Mutations in a minibinder against an archaeal (2Fe-2S)-binding protein

The binder covers a surface made mostly of loops on its target, an archaeal (2Fe-2S)-binding protein. A loop rich in cysteine and glycine lies at the centre, offering exposed backbone and small side chains, while nearby helices and a strand complete the site. All structures and binding outcomes here come from computation, and none from experiment.

Target sequence: MIEVHFLNDKKTVKAKEGDSIEALAREVDSSLPFGCRNGLCGTCLVTVEEGEENLSPIAPHESRTLATCGSKEKQRLACQCRIQKGMVKIKWG

Starting sequence of the 94-residue binder: QYPLLKRKGNIIAFAILEEKDGKKRGFAMILGLDDKGNYYVSPSFDNPEEFLKAFDKGDLLDKVTDKRYLSPSQAKRVLKNLEKNHEYYKEEFQ

Predicted structure:
Amino acid sequence: MIEVHFLNDKKTVKAKEGDSIEALAREVDSSLPFGCRNGLCGTCLVTVEEGEENLSPIAPHESRTLATCGSKEKQRLACQCRIQKGMVKIKWG
Amino acid sequence: QYPLLKRKGNIIAFAILEEKDGKKRGFAMILGLDDKGNYYVSPSFDNPEEFLKAFDKGDLLDKVTDKRYLSPSQAKRVLKNLEKNHEYYKEEFQ
Repeated sequence: MIEVHFLNDKKTVKAKEGDSIEALAREVDSSLPFGCRNGLCGTCLVTVEEGEENLSPIAPHESRTLATCGSKEKQRLACQCRIQKGMVKIKWG
Repeated sequence: QYPLLKRKGNIIAFAILEEKDGKKRGFAMILGLDDKGNYYVSPSFDNPEEFLKAFDKGDLLDKVTDKRYLSPSQAKRVLKNLEKNHEYYKEEFQ
């Protein structure tokens, strides 16, 4: 079973391998905000509370934007994430 | 004209558009402030040319279909990133 927990919304959605976090967020009408959807604006910045190893890898362009965001450890741009296995718990704000 | 970072009233529009092999690609987004003082974003548009027409006409609010709200600190971070991307892409187009 693969699933994503949108912690701020208290919503959980079942997923398939490779599902986009953004698509799953839309499925459950999550309050998670999205802007450019290209890993450039930082609107979708999340902290991964659990399951970071279950997400697709960080590409160089995402890494540059995370640095500009002053990102802390375990932060990702949700628009650039796909869940590959297991579960992930994310929060934002 | 591209990249664009412009303000009209309570809306900041950001767009990056490039033409390659006769096809235009890129994205556009808005960062807005509503009449209650809350910051929001609308996700990127699939058609950057339609976005720019709406911006020039002052019709962007009619195109906001999936608004999400931001805290002030989130909005500040987003604006900072948009400003940095605007400067970066301006250099690339010279």

The binder meets the central loop with Phe27 and Met29 from its third strand, Val41 from its fourth, and one face of its second helix. Arg68 and Leu70, on its fifth strand, cover the stretch leading into that loop. Each step mutates the running best and is compared with it.

Step 1 makes V78Y in the second helix, where the valine rests against target Thr43. Predicted binding is greatly reduced, and the starting design is kept. The variant cannot be placed reliably on the target, so its contacts are unknown. A tyrosine ring may be too large for the space between helix and loop.

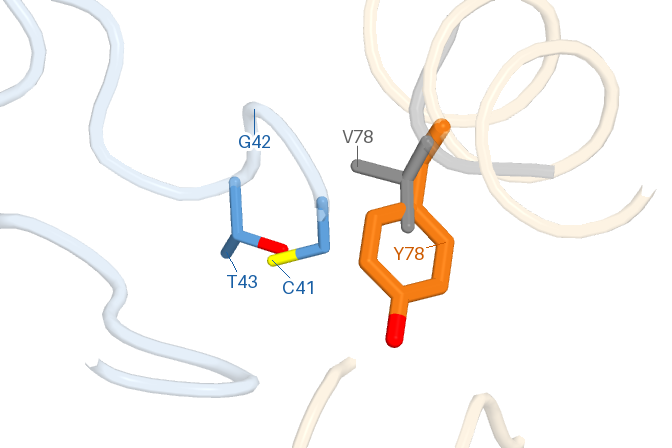
V78Y overlaid on the earlier pose near target Cys41, Gly42 and Thr43, with the old side chain gray, the new one orange and target residues blue. Here and below, any dashes link polar atoms that lie close in one sampled model; the description keeps to bonds found in a majority of the models.

Step 2 combines M29W+R77Y. Binder Met29 lies against target Gly35, Cys36 and Cys41, and Arg77 of the second helix against target Leu45 and Cys69. The pair scores below the running best. Both aromatics retain those partners, and Tyr77 adds target Gly42. However, binder Leu82 leaves target Cys41, and binder Arg68 loses target Ser30 and Ser31, suggesting that the added bulk unsettles other contacts.

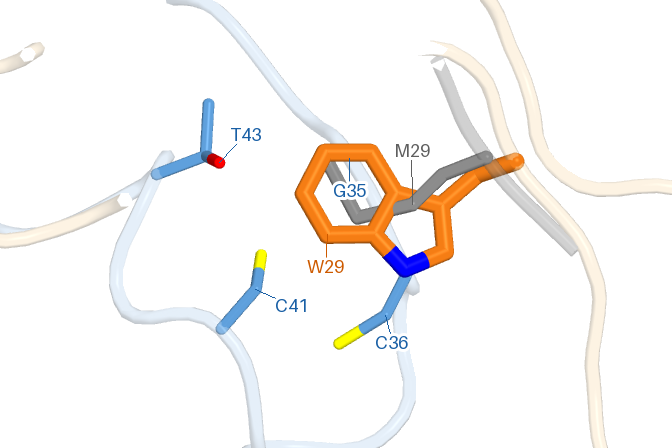
M29W beside target Gly35, Cys36, Cys41 and Thr43.

Step 3, K80E+N81D, changes two helix residues that hydrogen bond to the target backbone: Lys80 at Thr68, and Asn81 at Cys41, against which it also packs. The change is predicted to be severely damaging, and no dependable pose emerges. Carboxylates cannot donate hydrogen bonds to backbone carbonyls, a plausible cause at either position.

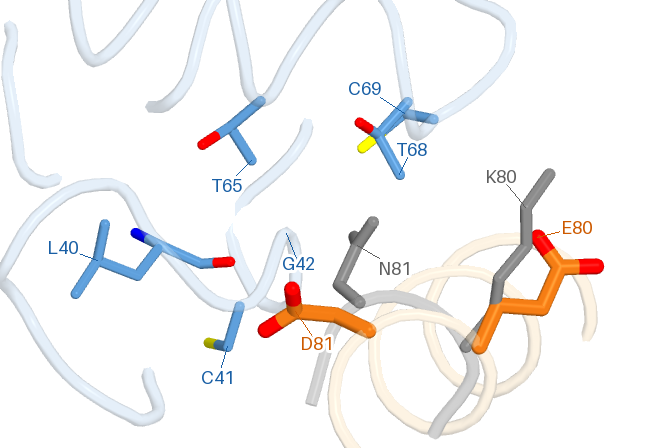
K80E+N81D overlaid on the earlier pose, near target Cys41, Thr65 and Thr68.

Step 4 introduces D66N+K80R. Asp66, in a binder loop, forms a salt bridge with target Arg26, while Lys80 bonds to the backbone of target Thr68. Predicted binding is improved, and the variant becomes the running best. Neither new residue holds a steady contact with the target, so the contacts do not explain the gain, and this step alone cannot assign it to either mutation.

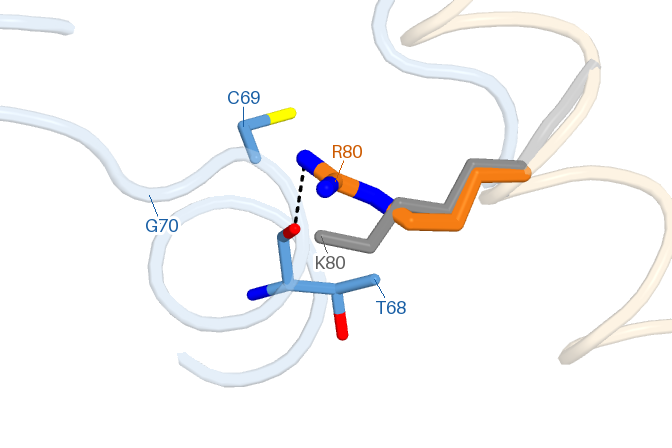
K80R beside target Thr68, Cys69 and Gly70.

Step 5 tests R68M+R80S. Binder Arg68 forms a salt bridge with target Asp29, bonds to the Ser30 backbone and lies along Ser31 and Pro33; binder Arg80 has no stable partner. The variant underperforms in silico. Met68 touches only target Pro33 and Phe34, and Ser80 remains unengaged. Loss of the charge and hydrogen bonding at position 68 is the likeliest reason.

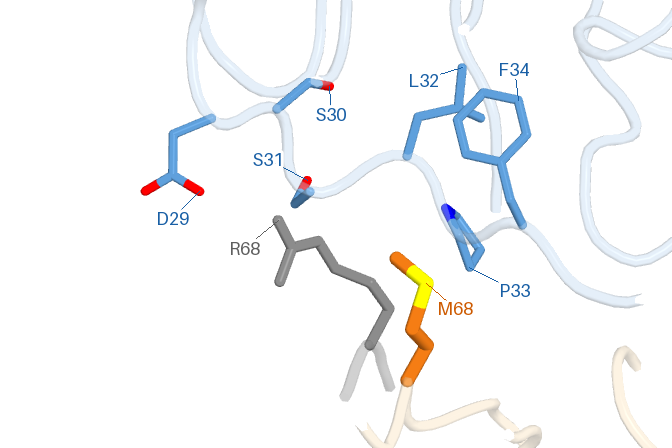
R68M alongside the target stretch from Asp29 to Phe34.

Step 6 makes M29L alone, replacing the methionine that covers target Gly35, Cys36 and Cys41. It scores far below the running best. Leucine reaches the same residues, but binder Val41, Arg68 and Gln74 lose target Thr43, Asp29 and Gly93, respectively, as the second helix picks up target Arg64 and Thr65. A branched side chain may seat the binder differently from the slender, flexible methionine.

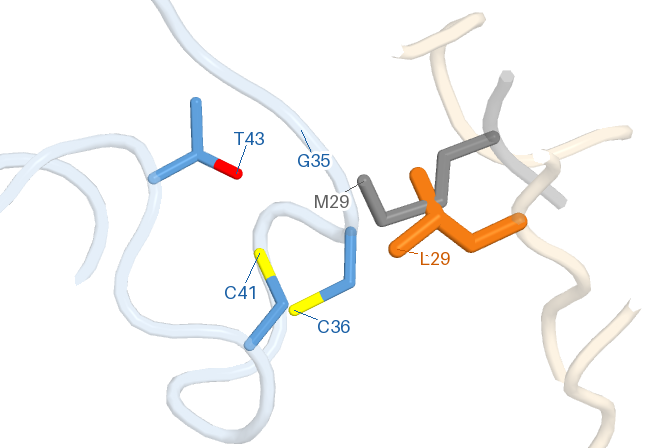
M29L beside target Gly35, Cys36, Cys41 and Thr43.

In step 7, F27I+R77F replaces the ring that meets target Cys36, Asn38 and Leu40 and the arginine that meets target Leu45 and Cys69. Predicted binding is essentially unchanged, and the mutations are not carried forward. Ile27 keeps the same partners, while Phe77 extends to target Gly42 and Thr68. Both positions seem to work mainly through nonpolar packing, although opposing effects could be cancelling.

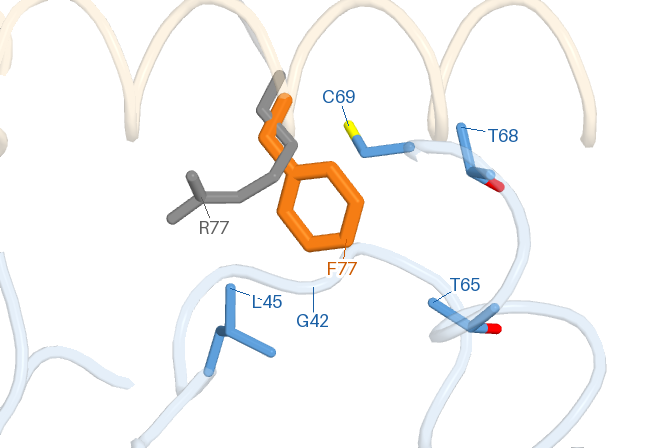
R77F among target Gly42, Leu45, Thr68 and Cys69.

Step 8 applies M29Y+R77L to the methionine over target Gly35, Cys36 and Cys41 and the arginine over target Leu45 and Cys69. Predicted binding is reduced. Tyr29 preserves its contacts, and Leu77 exchanges target Leu45 for Gly42. Binder Leu82 separates from target Cys41, as it does with Trp29, so a ring at position 29 may crowd the neighbouring helix.

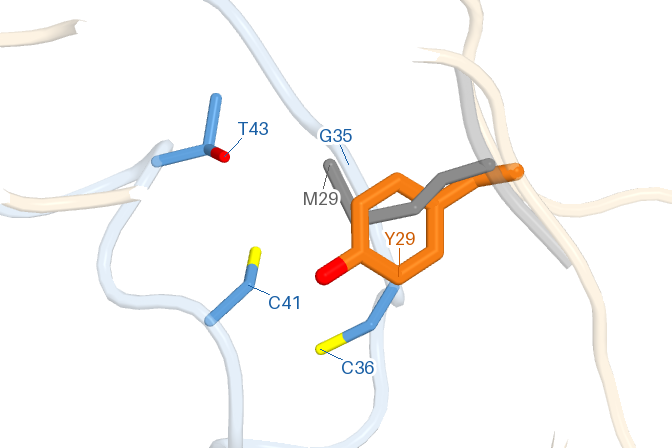
M29Y beside target Gly35, Cys36, Cys41 and Thr43.

Step 9, R68H+V78L, alters the arginine spanning target Asp29, Ser30, Ser31 and Pro33, and the valine on target Thr43. The combination is predicted to be damaging. His68 touches target Pro33 and Phe34 and bonds to the Phe34 backbone, but makes no salt bridge. Leu78 meets target Cys41 instead of Thr43, and binder Phe27, Arg77 and Asn81 each lose some packing. The missing charge, the longer helix side chain or both could be responsible.

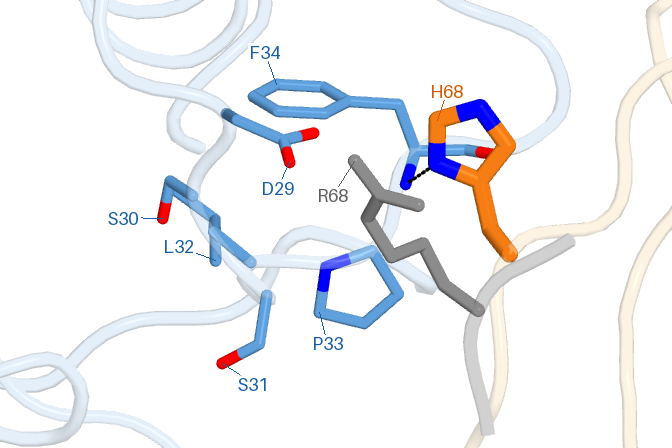
R68H alongside the target stretch from Asp29 to Phe34.

Step 10 pairs M29L+S44A. Binder Met29 contacts target Gly35, Cys36 and Cys41, while loop residue Ser44 touches Cys36 and shares a backbone hydrogen bond with Gly35. The variant scores below the running best. Both replacements preserve these contacts, as a bond between backbones needs no serine hydroxyl. The salt bridge to target Asp29 disappears, as in step 6, which suggests an effect of the leucine.

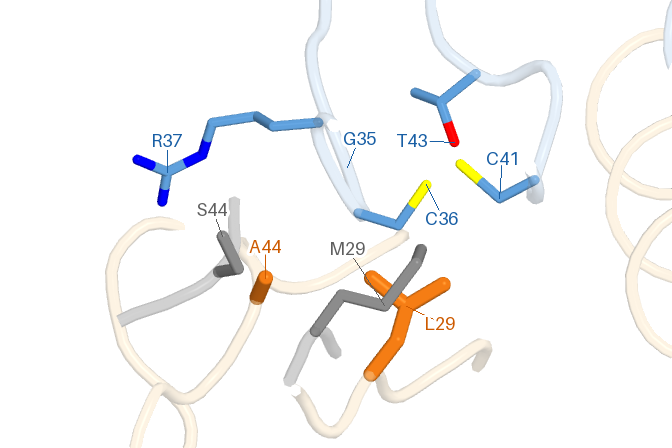
M29L+S44A near target Gly35, Cys36, Arg37 and Cys41.

Step 11 makes M29L+P43N, changing the same methionine and a fourth-strand proline that rests on target Phe34. This design underperforms in silico. Leu29 keeps the methionine's partners and Asn43 bonds to the backbone of target Gly35, but binder Ser44 loses Gly35 and Cys36. The new bond may simply displace an old one without making up for the leucine.

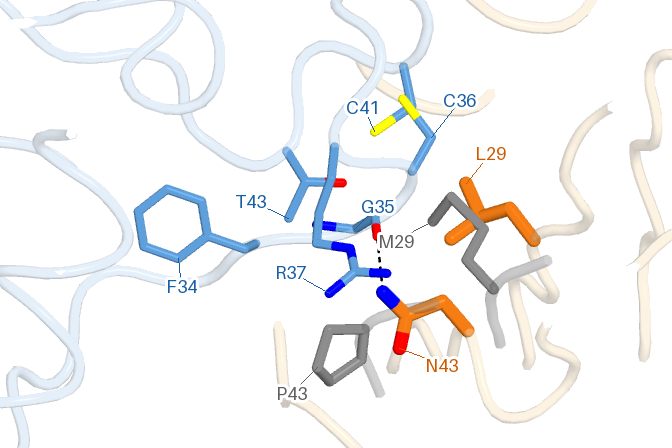
M29L+P43N near target Phe34, Gly35, Cys36 and Cys41.

Step 12, M29L+P43Q, again replaces the methionine on the central loop and the proline on target Phe34. Predicted binding is reduced. Leu29 holds the usual contacts, whereas Gln43 only grazes target Arg26, Phe34, Gly35 and Arg37. Contacts with target Asp29, Ser31 and Gly93 give way to others with Arg64 and Thr65, resembling the rearrangement seen with M29L alone and perhaps sharing its cause.

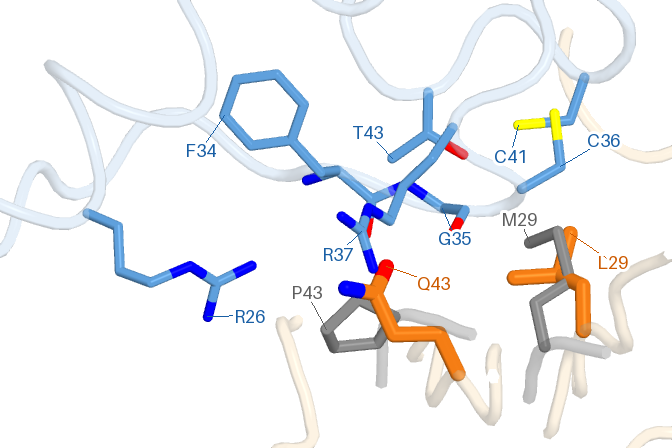
M29L+P43Q near target Arg26, Phe34, Gly35, Arg37 and Cys41.

Step 13 tests P43Q+R80K, where binder Pro43 touches target Phe34 and binder Arg80 has no lasting contact. The pair is predicted to be damaging. Gln43 and Lys80 merely brush target Gly35 and Thr68, respectively, and binder Ser44 lets go of the central loop. Compact, rigid proline may suit this strand position better than a long polar side chain.

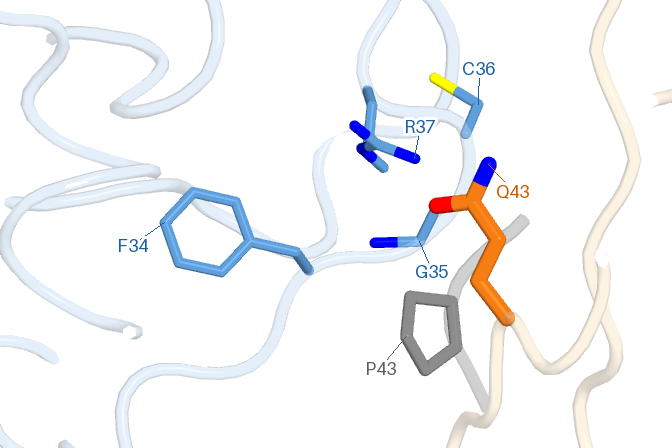
P43Q beside target Phe34, Gly35, Cys36 and Arg37.

Step 14 introduces F27L+R77E at the phenylalanine covering target Cys36, Asn38 and Leu40 and the arginine covering target Leu45 and Cys69. It scores below the running best. The binder shifts, bringing Leu27 to target His61 and leaving Glu77 without a steady partner, while binder Phe14 and Ile16 move onto target Leu40. Since nonpolar replacements are tolerated in step 7, an acid facing a nonpolar patch is a reasonable suspect, though the leucine may contribute.

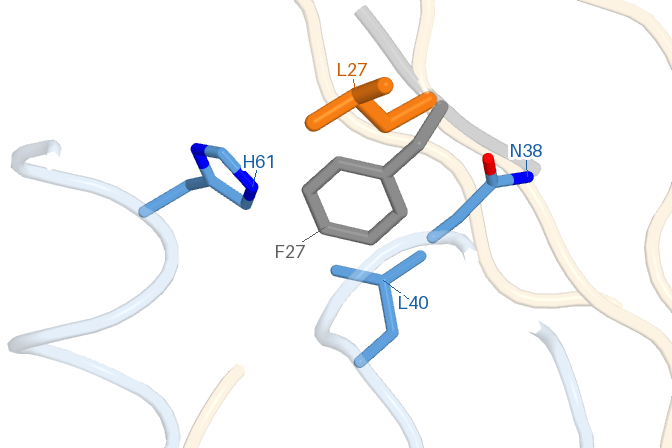
F27L with the old binder overlaid on the new pose, near target Asn38, Leu40 and His61.

Step 15 makes V41L+Y89M. Binder Val41 sits against target Phe34 and Thr43, and Tyr89 of the second helix against target Leu40. Predicted binding is sharply reduced. Met89 retains Leu40, but Leu41 keeps only Thr43, and binder Arg68 loses target Asp29, Ser30 and Ser31. The longer side chain at position 41 may push the sheet away from the loop, although neither mutation is tested alone.

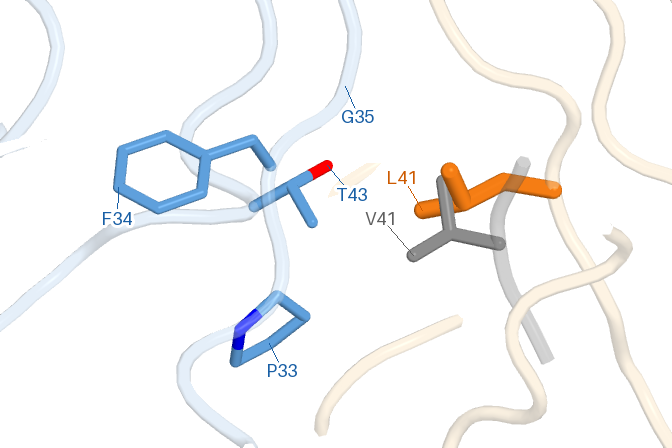
V41L beside target Pro33, Phe34, Gly35 and Thr43.

Step 16 makes R80K alone, restoring lysine where the arginine has no consistent target contact. The variant outperforms the running best in silico by a wide margin and replaces it. Lys80 only skims target Thr68, and binder Ser44 loses target Gly35 and Cys36, so the contacts offer no clear explanation. The comparison does identify P43Q as the damaging mutation in step 13.

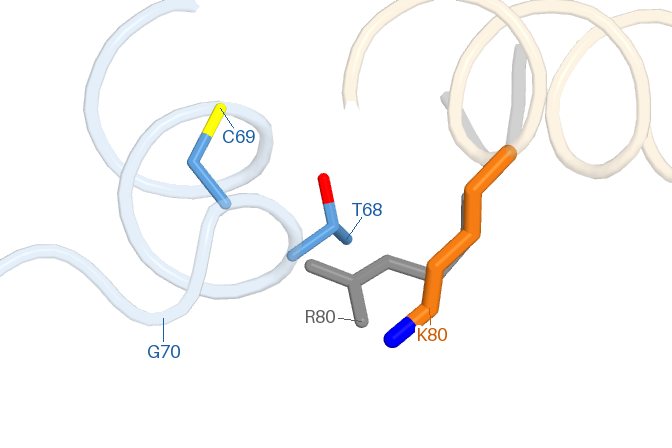
R80K beside target Thr68, Cys69 and Gly70.

Step 17 combines A28Q+P43A. Ala28, on the third strand, lightly touches target Gly35, and Pro43 now lies against target Gly35 and Arg37. The variant scores far below the running best. Gln28 finds no stable partner, and Ala43 makes only glancing contact with those two residues. Lost proline packing or poor accommodation of the larger glutamine could account for the decline.

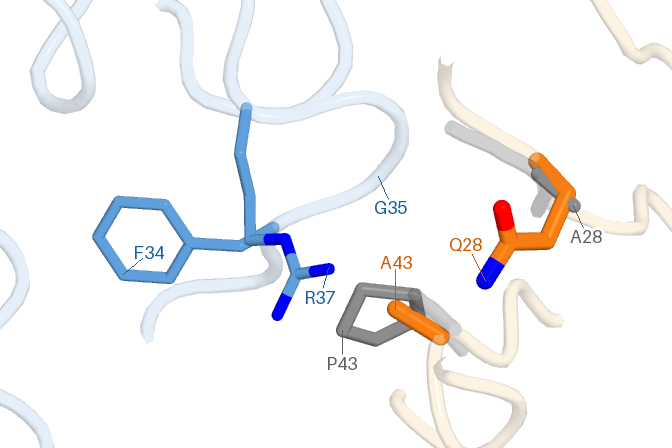
A28Q+P43A near target Phe34, Gly35 and Arg37.

The best design overall comes from step 16 and has this sequence: QYPLLKRKGNIIAFAILEEKDGKKRGFAMILGLDDKGNYYVSPSFDNPEEFLKAFDKGDLLDKVTNKRYLSPSQAKRVLKNLEKNHEYYKEEFQ

Because R80K reverses K80R, it differs from the start only by D66N. Its predicted binding is greatly improved over the start, and its interface is modelled with confidence. The gain therefore belongs to D66N, even though that mutation removes a salt bridge. Binder Phe45 lies against target Arg26 in this model, but the contacts do not establish why the neutral residue is preferred.

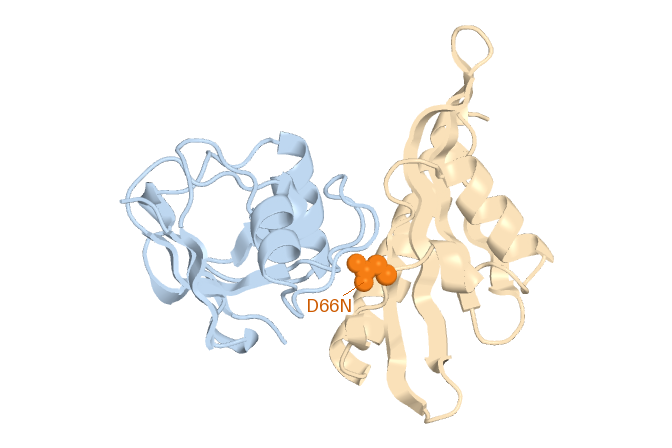
The final complex, with the target pale blue, the binder pale orange and the D66N side chain as orange spheres.

For this target, the predictions favor a close, largely nonpolar fit over the central loop. On the binder, that means flexible methionine at position 29, compact valines at 41 and 78, and proline at 43. Every variant with leucine or an aromatic at 29, a larger residue at 41 or 78, or a replacement for Pro43 scores lower, although only M29L and P43Q are isolated. Binder positions 27 and 77 appear to need nonpolar packing surface, supplied by phenylalanine and the long arginine chain or, about equally well, by isoleucine and phenylalanine together.

Around that core, the predictions favor binder Arg68 paired with target Asp29, and binder Asn81 and Asn85 hydrogen bonded to the backbone of target Cys41 and Leu40. They prefer asparagine to aspartate at binder position 66 and lysine to arginine at 80. They disfavor the variants that put acids on the contacting helix at 77, or at 80 and 81, and they give no reason to trade central contacts for new ones at target Arg64 and Thr65.